# An antibody Fv against an HxlR-family regulator

The target is an HxlR-family transcriptional regulator from the PVC group, possibly just one domain of it.

Target sequence: MTNQIAAAKSKCPLTDLVDIIGGRWKVLALWRLIDGCKRFTELRRAMPGVTQKMLTQQLRQLEEDGLVTRKIYPQVPPKVEYRLTKTGEELCTLLVTLADWATLHMPALEAGKVTKKRMTETQEVIV

Starting heavy (HC) and light (LC) chains, each numbered sequentially: VH: QVQLQQSGPDVVRPGVSVKISCKGSGYDFTESNIHWVKQSHAKSLEWIGVIIPRLDLIKYNQKFKGKAAITVDKSSSTAYLELARLTSEDSAIYYCASKDSSDFEDYWGQGTSVTVSS VL: DIVLTQSPATLSVTPGDSVSLSCRASQTIGDDLHWYQQKSHESPRLLIKYATELASGIPSRFSGSGSGTDFTLSINSVETEDFGMYFCQQDDPLNITFGAGTKLELK

Folding the sequences together gives this model.
Amino acid sequence: MTNQIAAAKSKCPLTDLVDIIGGRWKVLALWRLIDGCKRFTELRRAMPGVTQKMLTQQLRQLEEDGLVTRKIYPQVPPKVEYRLTKTGEELCTLLVTLADWATLHMPALEAGKVTKKRMTETQEVIV
Amino acid sequence: QVQLQQSGPDVVRPGVSVKISCKGSGYDFTESNIHWVKQSHAKSLEWIGVIIPRLDLIKYNQKFKGKAAITVDKSSSTAYLELARLTSEDSAIYYCASKDSSDFEDYWGQGTSVTVSS
Amino acid sequence: DIVLTQSPATLSVTPGDSVSLSCRASQTIGDDLHWYQQKSHESPRLLIKYATELASGIPSRFSGSGSGTDFTLSINSVETEDFGMYFCQQDDPLNITFGAGTKLELK
Repeated sequence: MTNQIAAAKSKCPLTDLVDIIGGRWKVLALWRLIDGCKRFTELRRAMPGVTQKMLTQQLRQLEEDGLVTRKIYPQVPPKVEYRLTKTGEELCTLLVTLADWATLHMPALEAGKVTKKRMTETQEVIV
Repeated sequence: QVQLQQSGPDVVRPGVSVKISCKGSGYDFTESNIHWVKQSHAKSLEWIGVIIPRLDLIKYNQKFKGKAAITVDKSSSTAYLELARLTSEDSAIYYCASKDSSDFEDYWGQGTSVTVSS
Repeated sequence: DIVLTQSPATLSVTPGDSVSLSCRASQTIGDDLHWYQQKSHESPRLLIKYATELASGIPSRFSGSGSGTDFTLSINSVETEDFGMYFCQQDDPLNITFGAGTKLELK
């Protein structure tokens, strides 16, 4: 066992969280599971642009991180559904709050970025 | 079998409140999501909001914030919709709907007619 | 919010006819589109889930197609019990919208 696991963790838990759930597909997959469990095809259909390979990889990583689990129904053919774990549910409740904040504030934040970029470009030309 | 039984029709005066109940049976109520939907005289359907008892989470359609209050009593498997400061625009049929996440099955209550009479 | 536009508003048909009902989303929603039937004095009933999947207990004369922004509900050989309202619905987990509906009625 190496120091790599210990060295990969930061002192800030939020940085570690971003590393775990960072990326559009992981967040969107979690979002699509808020209302309950879904089959792979249901998730893929709810995530425009995701490939089967990408979704498989994202779900496996979310399982390894303890945020998502599979529920297998013993039938022929087997039915497999993905759901949030209890930890995943707790995280998603916080993500809904963050999404509400983003909905309220992101238009203004994006407008500020556009304004700042224009001001920076104008100052560079003068210099 | 899954059933959602709603409270009976109400005729009320403008300005008062009404509270509609939706009692679930035949399934694990805490594993479902309970939606409320308004159907006006024009037959259009409007989503009011959802309560997810599993997450203790409530979300409202922005249009109904301040008008509607959704609650749940987990022990009695009953969800509630309260409508405040009623006007004639609130006269409608109100449905609860329970969505079973497995295979996207959903179940609807029979509807509750609310009539606001001046 | 996503706007769902259904057309036509009314279809008048004779039993045995085959019909198609349209639903168009204001932005891409993938396959996250469901179809409901509502008969007179009844609650809505799920017909088609995820644009194409027949719900439990729904006759095979109903079918759904489409993805992205354009969706179609087809009824092959309409029966008398099929008259009523048909709604499309998109299902963001915490934000649901409905189309205005298509009325299927006897000619």

All structures and binding changes here are computed, reflecting how a model judges each variant's interface rather than any measurement.

## CDR-H2 and target Ile34

Mutant 1 combines HC Ile52→Arg and HC Leu55→Ala, whose original side chains rest against target Ile34 and Glu89, respectively. It ranks worse than the starting design, our first template. The model cannot place it reliably, so its contacts are unknown. Burying a charge beside Ile34 or shortening the leucine could each be costly.

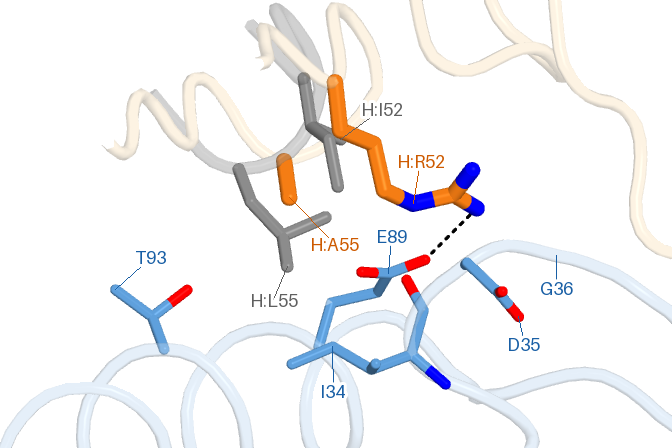
HC Ile52→Arg and Leu55→Ala near target Ile34 and Glu89, with old side chains gray, new ones orange and target residues blue. These views use one predicted model apiece and draw its polar contacts as dashes; a bond that most other predictions lack is treated as absent in the text.

Mutant 2 makes HC Arg54→Tyr and LC Pro93→Tyr. The arginine forms a salt bridge with target Glu89 and hydrogen-bonds to the Ile34 backbone, though it lies near the like-charged Arg83. The proline nestles against target Trp31, Arg32 and Asp35. The predicted loss is large, and the pose is again uncertain. Tyrosine can supply neither arginine's charge nor proline's compact shape.

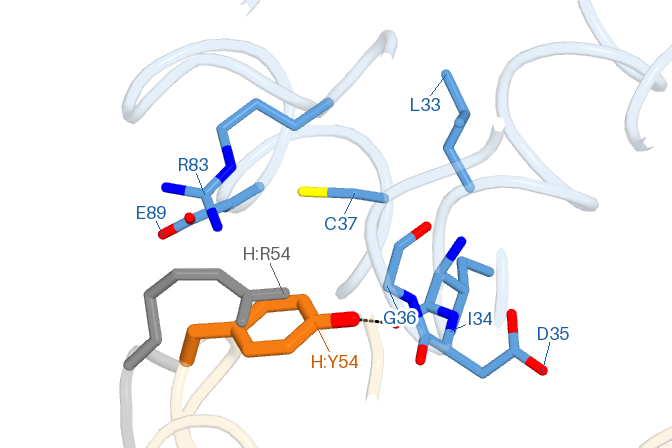
HC Arg54→Tyr beside target Ile34, Arg83 and Glu89.

## CDR-H3 and the Arg45 patch

Mutant 3 pairs HC Ser101→Gly with LC Glu53→Asp. The serine lies against target Asp35 and Gly36 and bonds to the Cys37 backbone, while the glutamate pairs with target Arg45. This one ranks far better and becomes the template.

Gly101 only grazes Cys37, and Asp53 keeps the salt bridge. Elsewhere, the HC Phe104 backbone gains a hydrogen bond to target Glu42, and LC Thr28 and Asp32 meet target Pro48 and Ala46. The smaller residues may let the Fv settle closer, though this pair cannot tell us which is responsible.

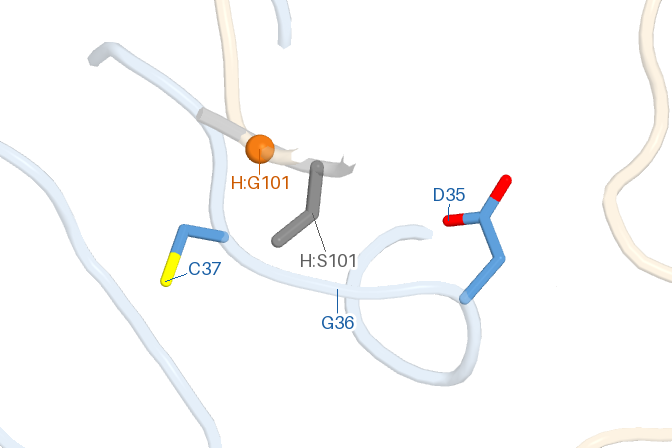
HC Ser101→Gly at target Asp35, Gly36 and Cys37.

Mutant 4 tries HC Leu57→Met, which replaces a contact with target Val96, and HC Ser102→Lys, which replaces a hydrogen bond to target Glu81. By the model, it is less likely to bind. Met57 reaches both Val96 and Thr93, but Lys102 hardly meets Glu81 despite its opposite charge. The backbone bonds from HC Asp103 and Phe104 to target Glu42 disappear, as does the Pro48 contact, suggesting that a long side chain unsettles CDR-H3.

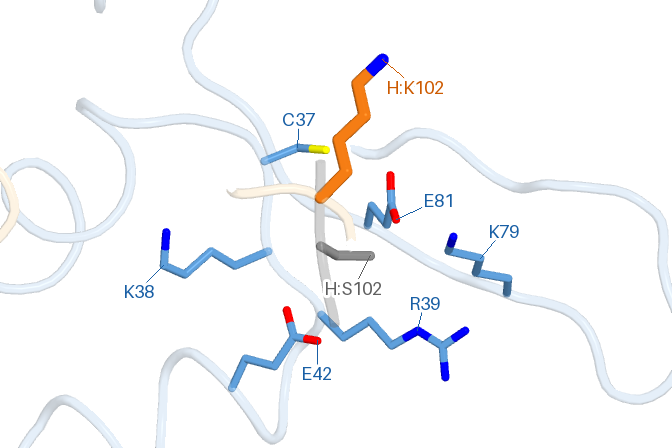
HC Ser102→Lys among target Arg39, Lys79 and Glu81.

Mutant 5 brings HC Asn33→Ser and LC Asp31→Glu. The asparagine touches target Asp35 and bonds to its backbone; the aspartate holds target Arg45 through a salt bridge and a backbone bond. The result is a predicted gain, and both mutations enter the template. Glu31 preserves the Arg45 contacts, while Ser33 largely withdraws from Asp35 and HC Ile52 now touches it. Extra room near Asp35 or a longer reach to Arg45 could explain the gain.

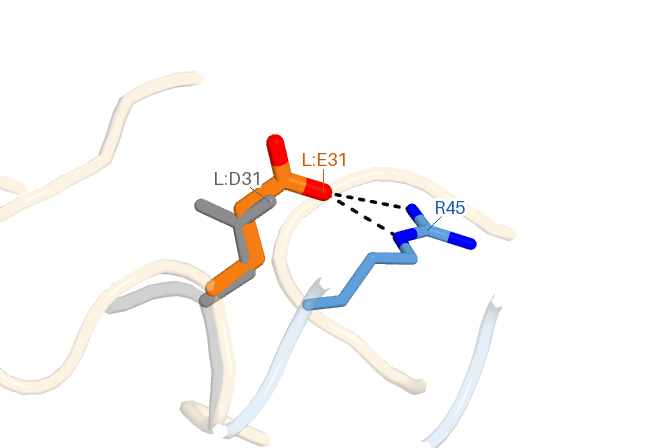
LC Asp31→Glu next to target Arg45.

## Around target Glu42

Mutant 6 carries HC Phe104→Tyr and LC Ile29→Val. Phe104 bonds to target Glu42 through its backbone, and Ile29 only brushes target Arg45 and Pro48. The ranking is essentially unchanged. So are these contacts, plausibly because neither side chain does much at the interface.

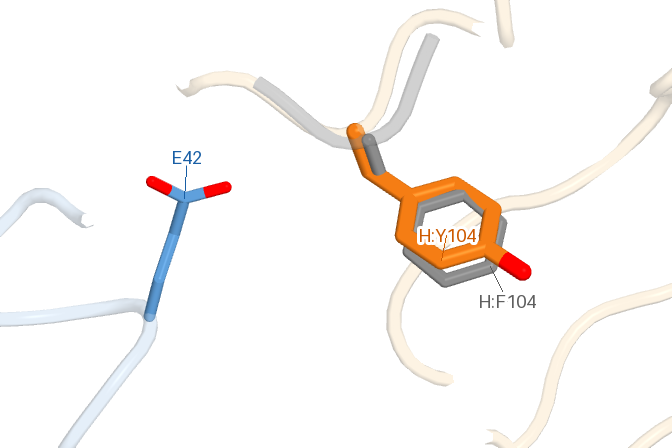
HC Phe104→Tyr near target Glu42.

Mutant 7 joins HC Phe104→Tyr to LC Asp91→Asn. Asp91 makes a backbone bond to target Arg32 but sits close to the like-charged Asp35. The mutant ranks level with the template. Both positions keep their backbone bonds, and removing the charge brings no evident benefit, so the repulsion may be mild.

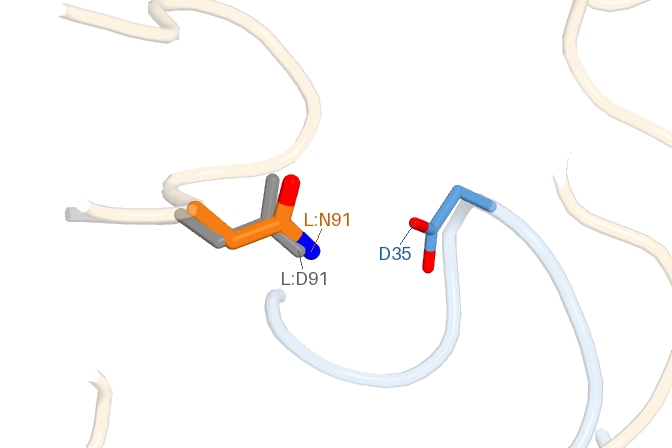
LC Asp91→Asn near target Asp35.

Mutant 8 couples HC Phe104→Tyr with HC Ile34→Met, at a position with no lasting target contact. The model sees no clear difference. Met34 also stays off the target and Tyr104 retains the Glu42 bond, leaving little to change the prediction.

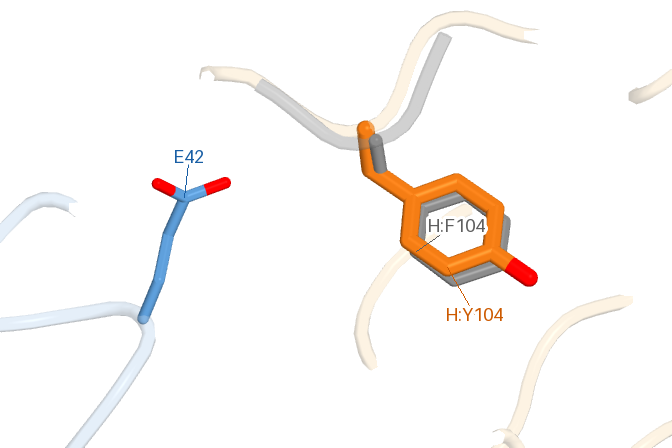
HC Phe104→Tyr and target Glu42.

Mutant 9 combines HC Asp103→Asn with the peripheral LC Ile29→Val. Asp103 forms a salt bridge with target Arg39 and a backbone bond to Glu42, whose charge it shares. This pair ranks worse. Asn103 only skims target Arg39, Glu42 and Lys79, and LC Tyr50 loses its hydrogen bond to Glu42. Val29 looked harmless in mutant 6, so the loosened contacts around Glu42 are the likelier cause.

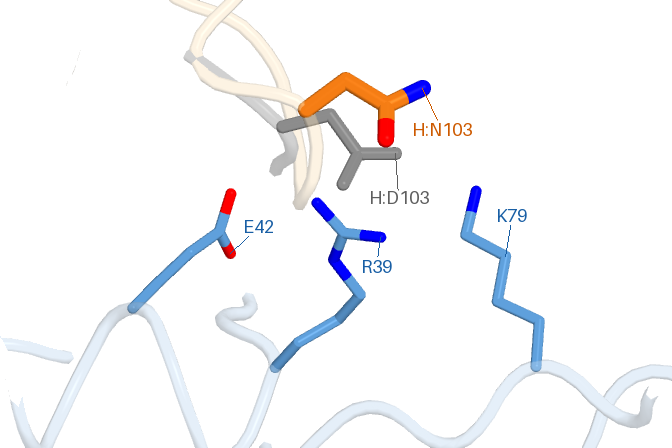
HC Asp103→Asn among target Arg39, Glu42 and Lys79.

## The light chain from Trp31 to Arg45

Mutant 10 makes LC Asp92→Gly and LC Leu94→Tyr. Asp92 hydrogen-bonds to target Trp31, and Leu94 fits against the hydrophobic trio of target Trp31, Ile34 and Val96. A predicted loss follows. Gly92 merely brushes target Arg32, and Tyr94 retains only Trp31. LC Pro93 leaves target Asp35, while LC Tyr50 and Thr52 lose bonds to target Arg45. The missing hydrogen bond and the bulkier ring may both disturb the light chain's seating.

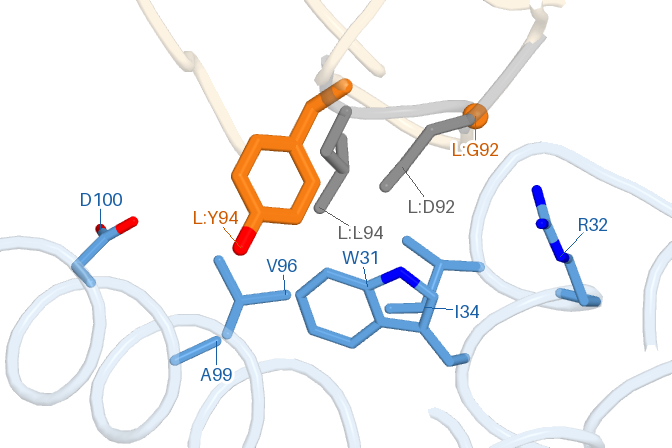
LC Asp92→Gly and Leu94→Tyr by target Trp31, Ile34 and Val96.

Mutant 11 introduces HC Ser33→His and LC Tyr50→Ile. Ser33 scarcely reaches target Asp35, whereas Tyr50 lies across target Glu42 and Arg45 and bonds to both. By the model, this mutant is far less likely to bind.

His33 touches target Ile34 and Asp35 and bonds to the Ile34 backbone, but HC Ile52 loses both residues. Ile50 has no hydroxyl to offer Glu42. HC Asp103 also loses its Glu42 bond and approaches the like-charged target Glu81. Crowding at position 33 and the missing hydroxyl are both plausible causes.

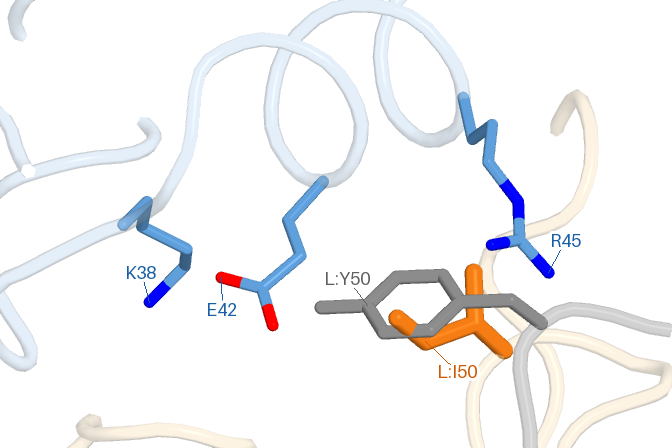
LC Tyr50→Ile beside target Glu42 and Arg45.

Mutant 12 has LC Asp92→Lys and LC Pro93→Asn, replacing the hydrogen bond to target Trp31 and the ring lying against Trp31, Arg32 and Asp35. It ranks far worse. Lys92 finds no stable partner, and Asn93 only grazes target Trp31 and Thr103. The Fv shifts, gaining light-chain contacts around target Arg45 to Pro48 while HC Ile52 and LC Thr28 lose theirs. A positive charge near target Arg32 and a less rigid loop could both contribute.

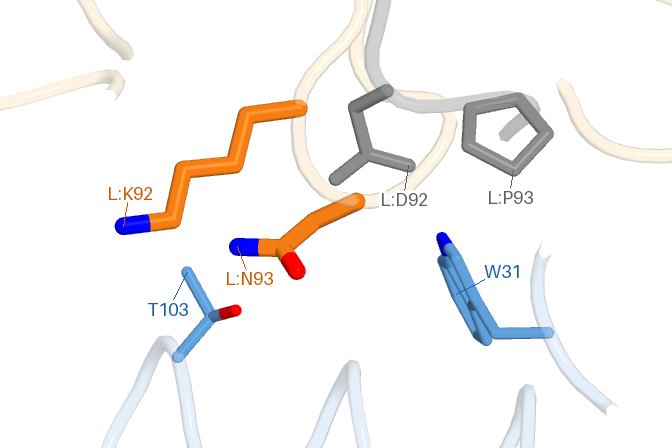
LC Asp92→Lys and Pro93→Asn near target Trp31 and Thr103, with the old binder laid onto the new pose.

## CDR-H3 along Cys37 and Arg39

Mutant 13 combines HC Gly101→Ser, where glycine lightly touches target Cys37, with HC Phe104→Tyr at the backbone bond to Glu42. It ranks about the same as the template. Ser101 recovers its contacts with target Asp35, Gly36 and Cys37, while Tyr104 and LC Tyr50 lose their Glu42 bonds. These changes may cancel. Since serine is tolerated here, glycine alone may not explain mutant 3's gain.

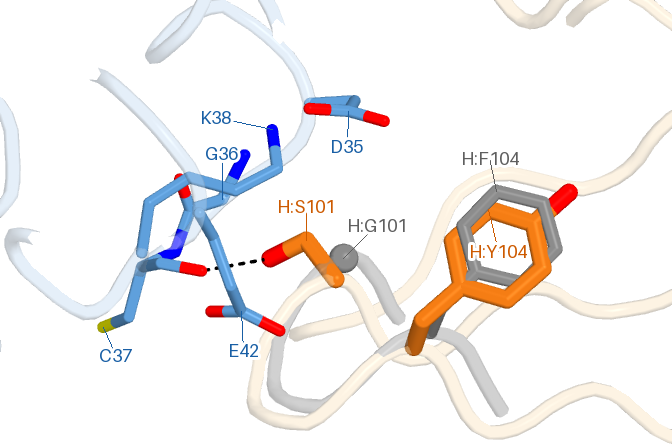
HC Gly101→Ser and Phe104→Tyr along target Asp35, Cys37 and Glu42.

Mutant 14 makes HC Asp100→Leu, which has no steady target partner to lose, and HC Asp103→Asn, at the salt bridge to target Arg39. The prediction hardly moves. Leu100 stays clear of the target, and Asn103 gives up the bridge but keeps its backbone bond to Glu42. Set beside mutant 9, this suggests the bridge is dispensable if the Glu42 bonds survive, although Leu100 may compensate indirectly.

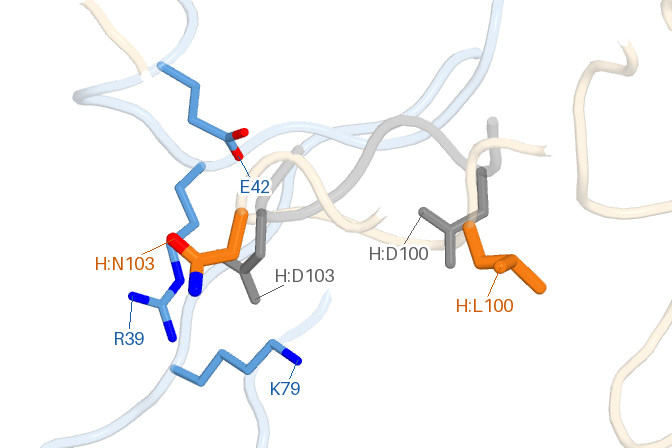
HC Asp100→Leu and Asp103→Asn, shown with target Arg39, Glu42 and Lys79.

Mutant 15 pairs HC Ser102→Tyr with LC Glu31→Tyr. The serine touches target Cys37 and bonds to Glu81, and the glutamate forms a salt bridge with target Arg45. The model predicts a loss. Tyr102 spreads over target Cys37, Arg39, Lys79 and Glu81, bonding to Cys37 and Arg39 but no longer to Glu81. Tyr31 stays against Arg45 without the salt bridge, LC Thr52 loses its bond to that arginine, and LC Pro93 leaves target Trp31. The added surface apparently cannot repay these losses.

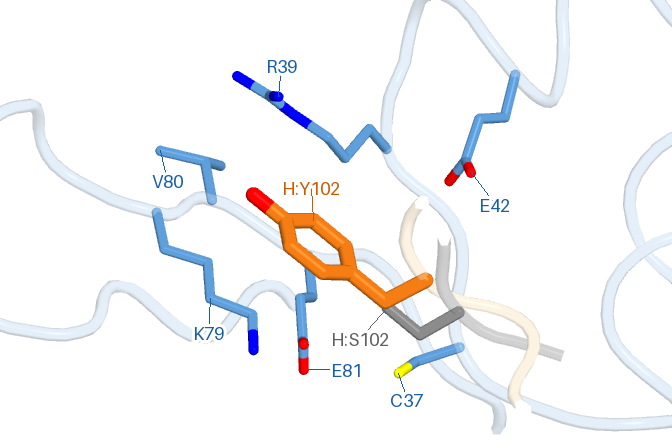
HC Ser102→Tyr among target Cys37, Arg39, Lys79 and Glu81.

## The whole interface

The best design is mutant 5, carrying HC Asn33→Ser and Ser101→Gly with LC Asp31→Glu and Glu53→Asp. It ranks far better than the start, and its predicted interface is confident.

Final sequences: VH: QVQLQQSGPDVVRPGVSVKISCKGSGYDFTESSIHWVKQSHAKSLEWIGVIIPRLDLIKYNQKFKGKAAITVDKSSSTAYLELARLTSEDSAIYYCASKDGSDFEDYWGQGTSVTVSS VL: DIVLTQSPATLSVTPGDSVSLSCRASQTIGEDLHWYQQKSHESPRLLIKYATDLASGIPSRFSGSGSGTDFTLSINSVETEDFGMYFCQQDDPLNITFGAGTKLELK

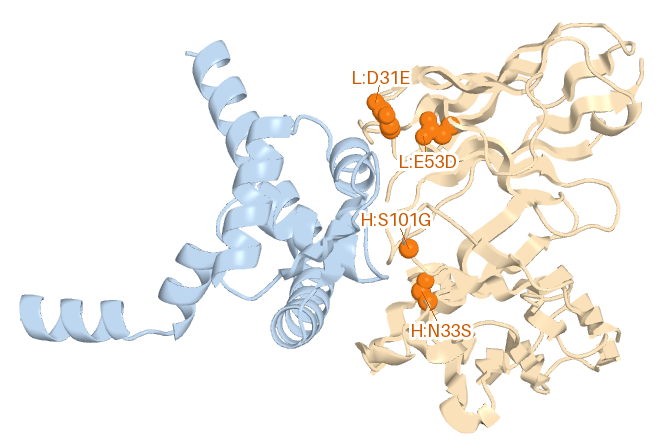
The final complex, with the target pale blue, the binder pale orange and side chains that differ from the start as orange spheres.

Because mutations came in pairs, individual preferences remain inferences. The predictions favor acidic residues at LC 31 and 53 around target Arg45, with LC Tyr50 linking it to Glu42 and LC Asp32 pairing with target Arg32. At the hydrophobic patch around target Trp31, Ile34 and Val96, they favor LC Pro93 and Leu94 and HC Ile52 and Leu57, with LC Asp92 as a hydrogen-bond partner. HC Arg54 and Lys59 complement target Glu89 and Asp100, and HC Leu55 lies against Glu89.

Small side chains suit HC 33, 101 and 102, and the CDR-H3 backbone bonds to target Glu42 are generally worth preserving. HC 104 accepts either Phe or Tyr. The predictions argue against bulk at HC 33 or 102, removing the acid at LC 31, and replacing LC 92 to 94, even when new contacts appear in exchange.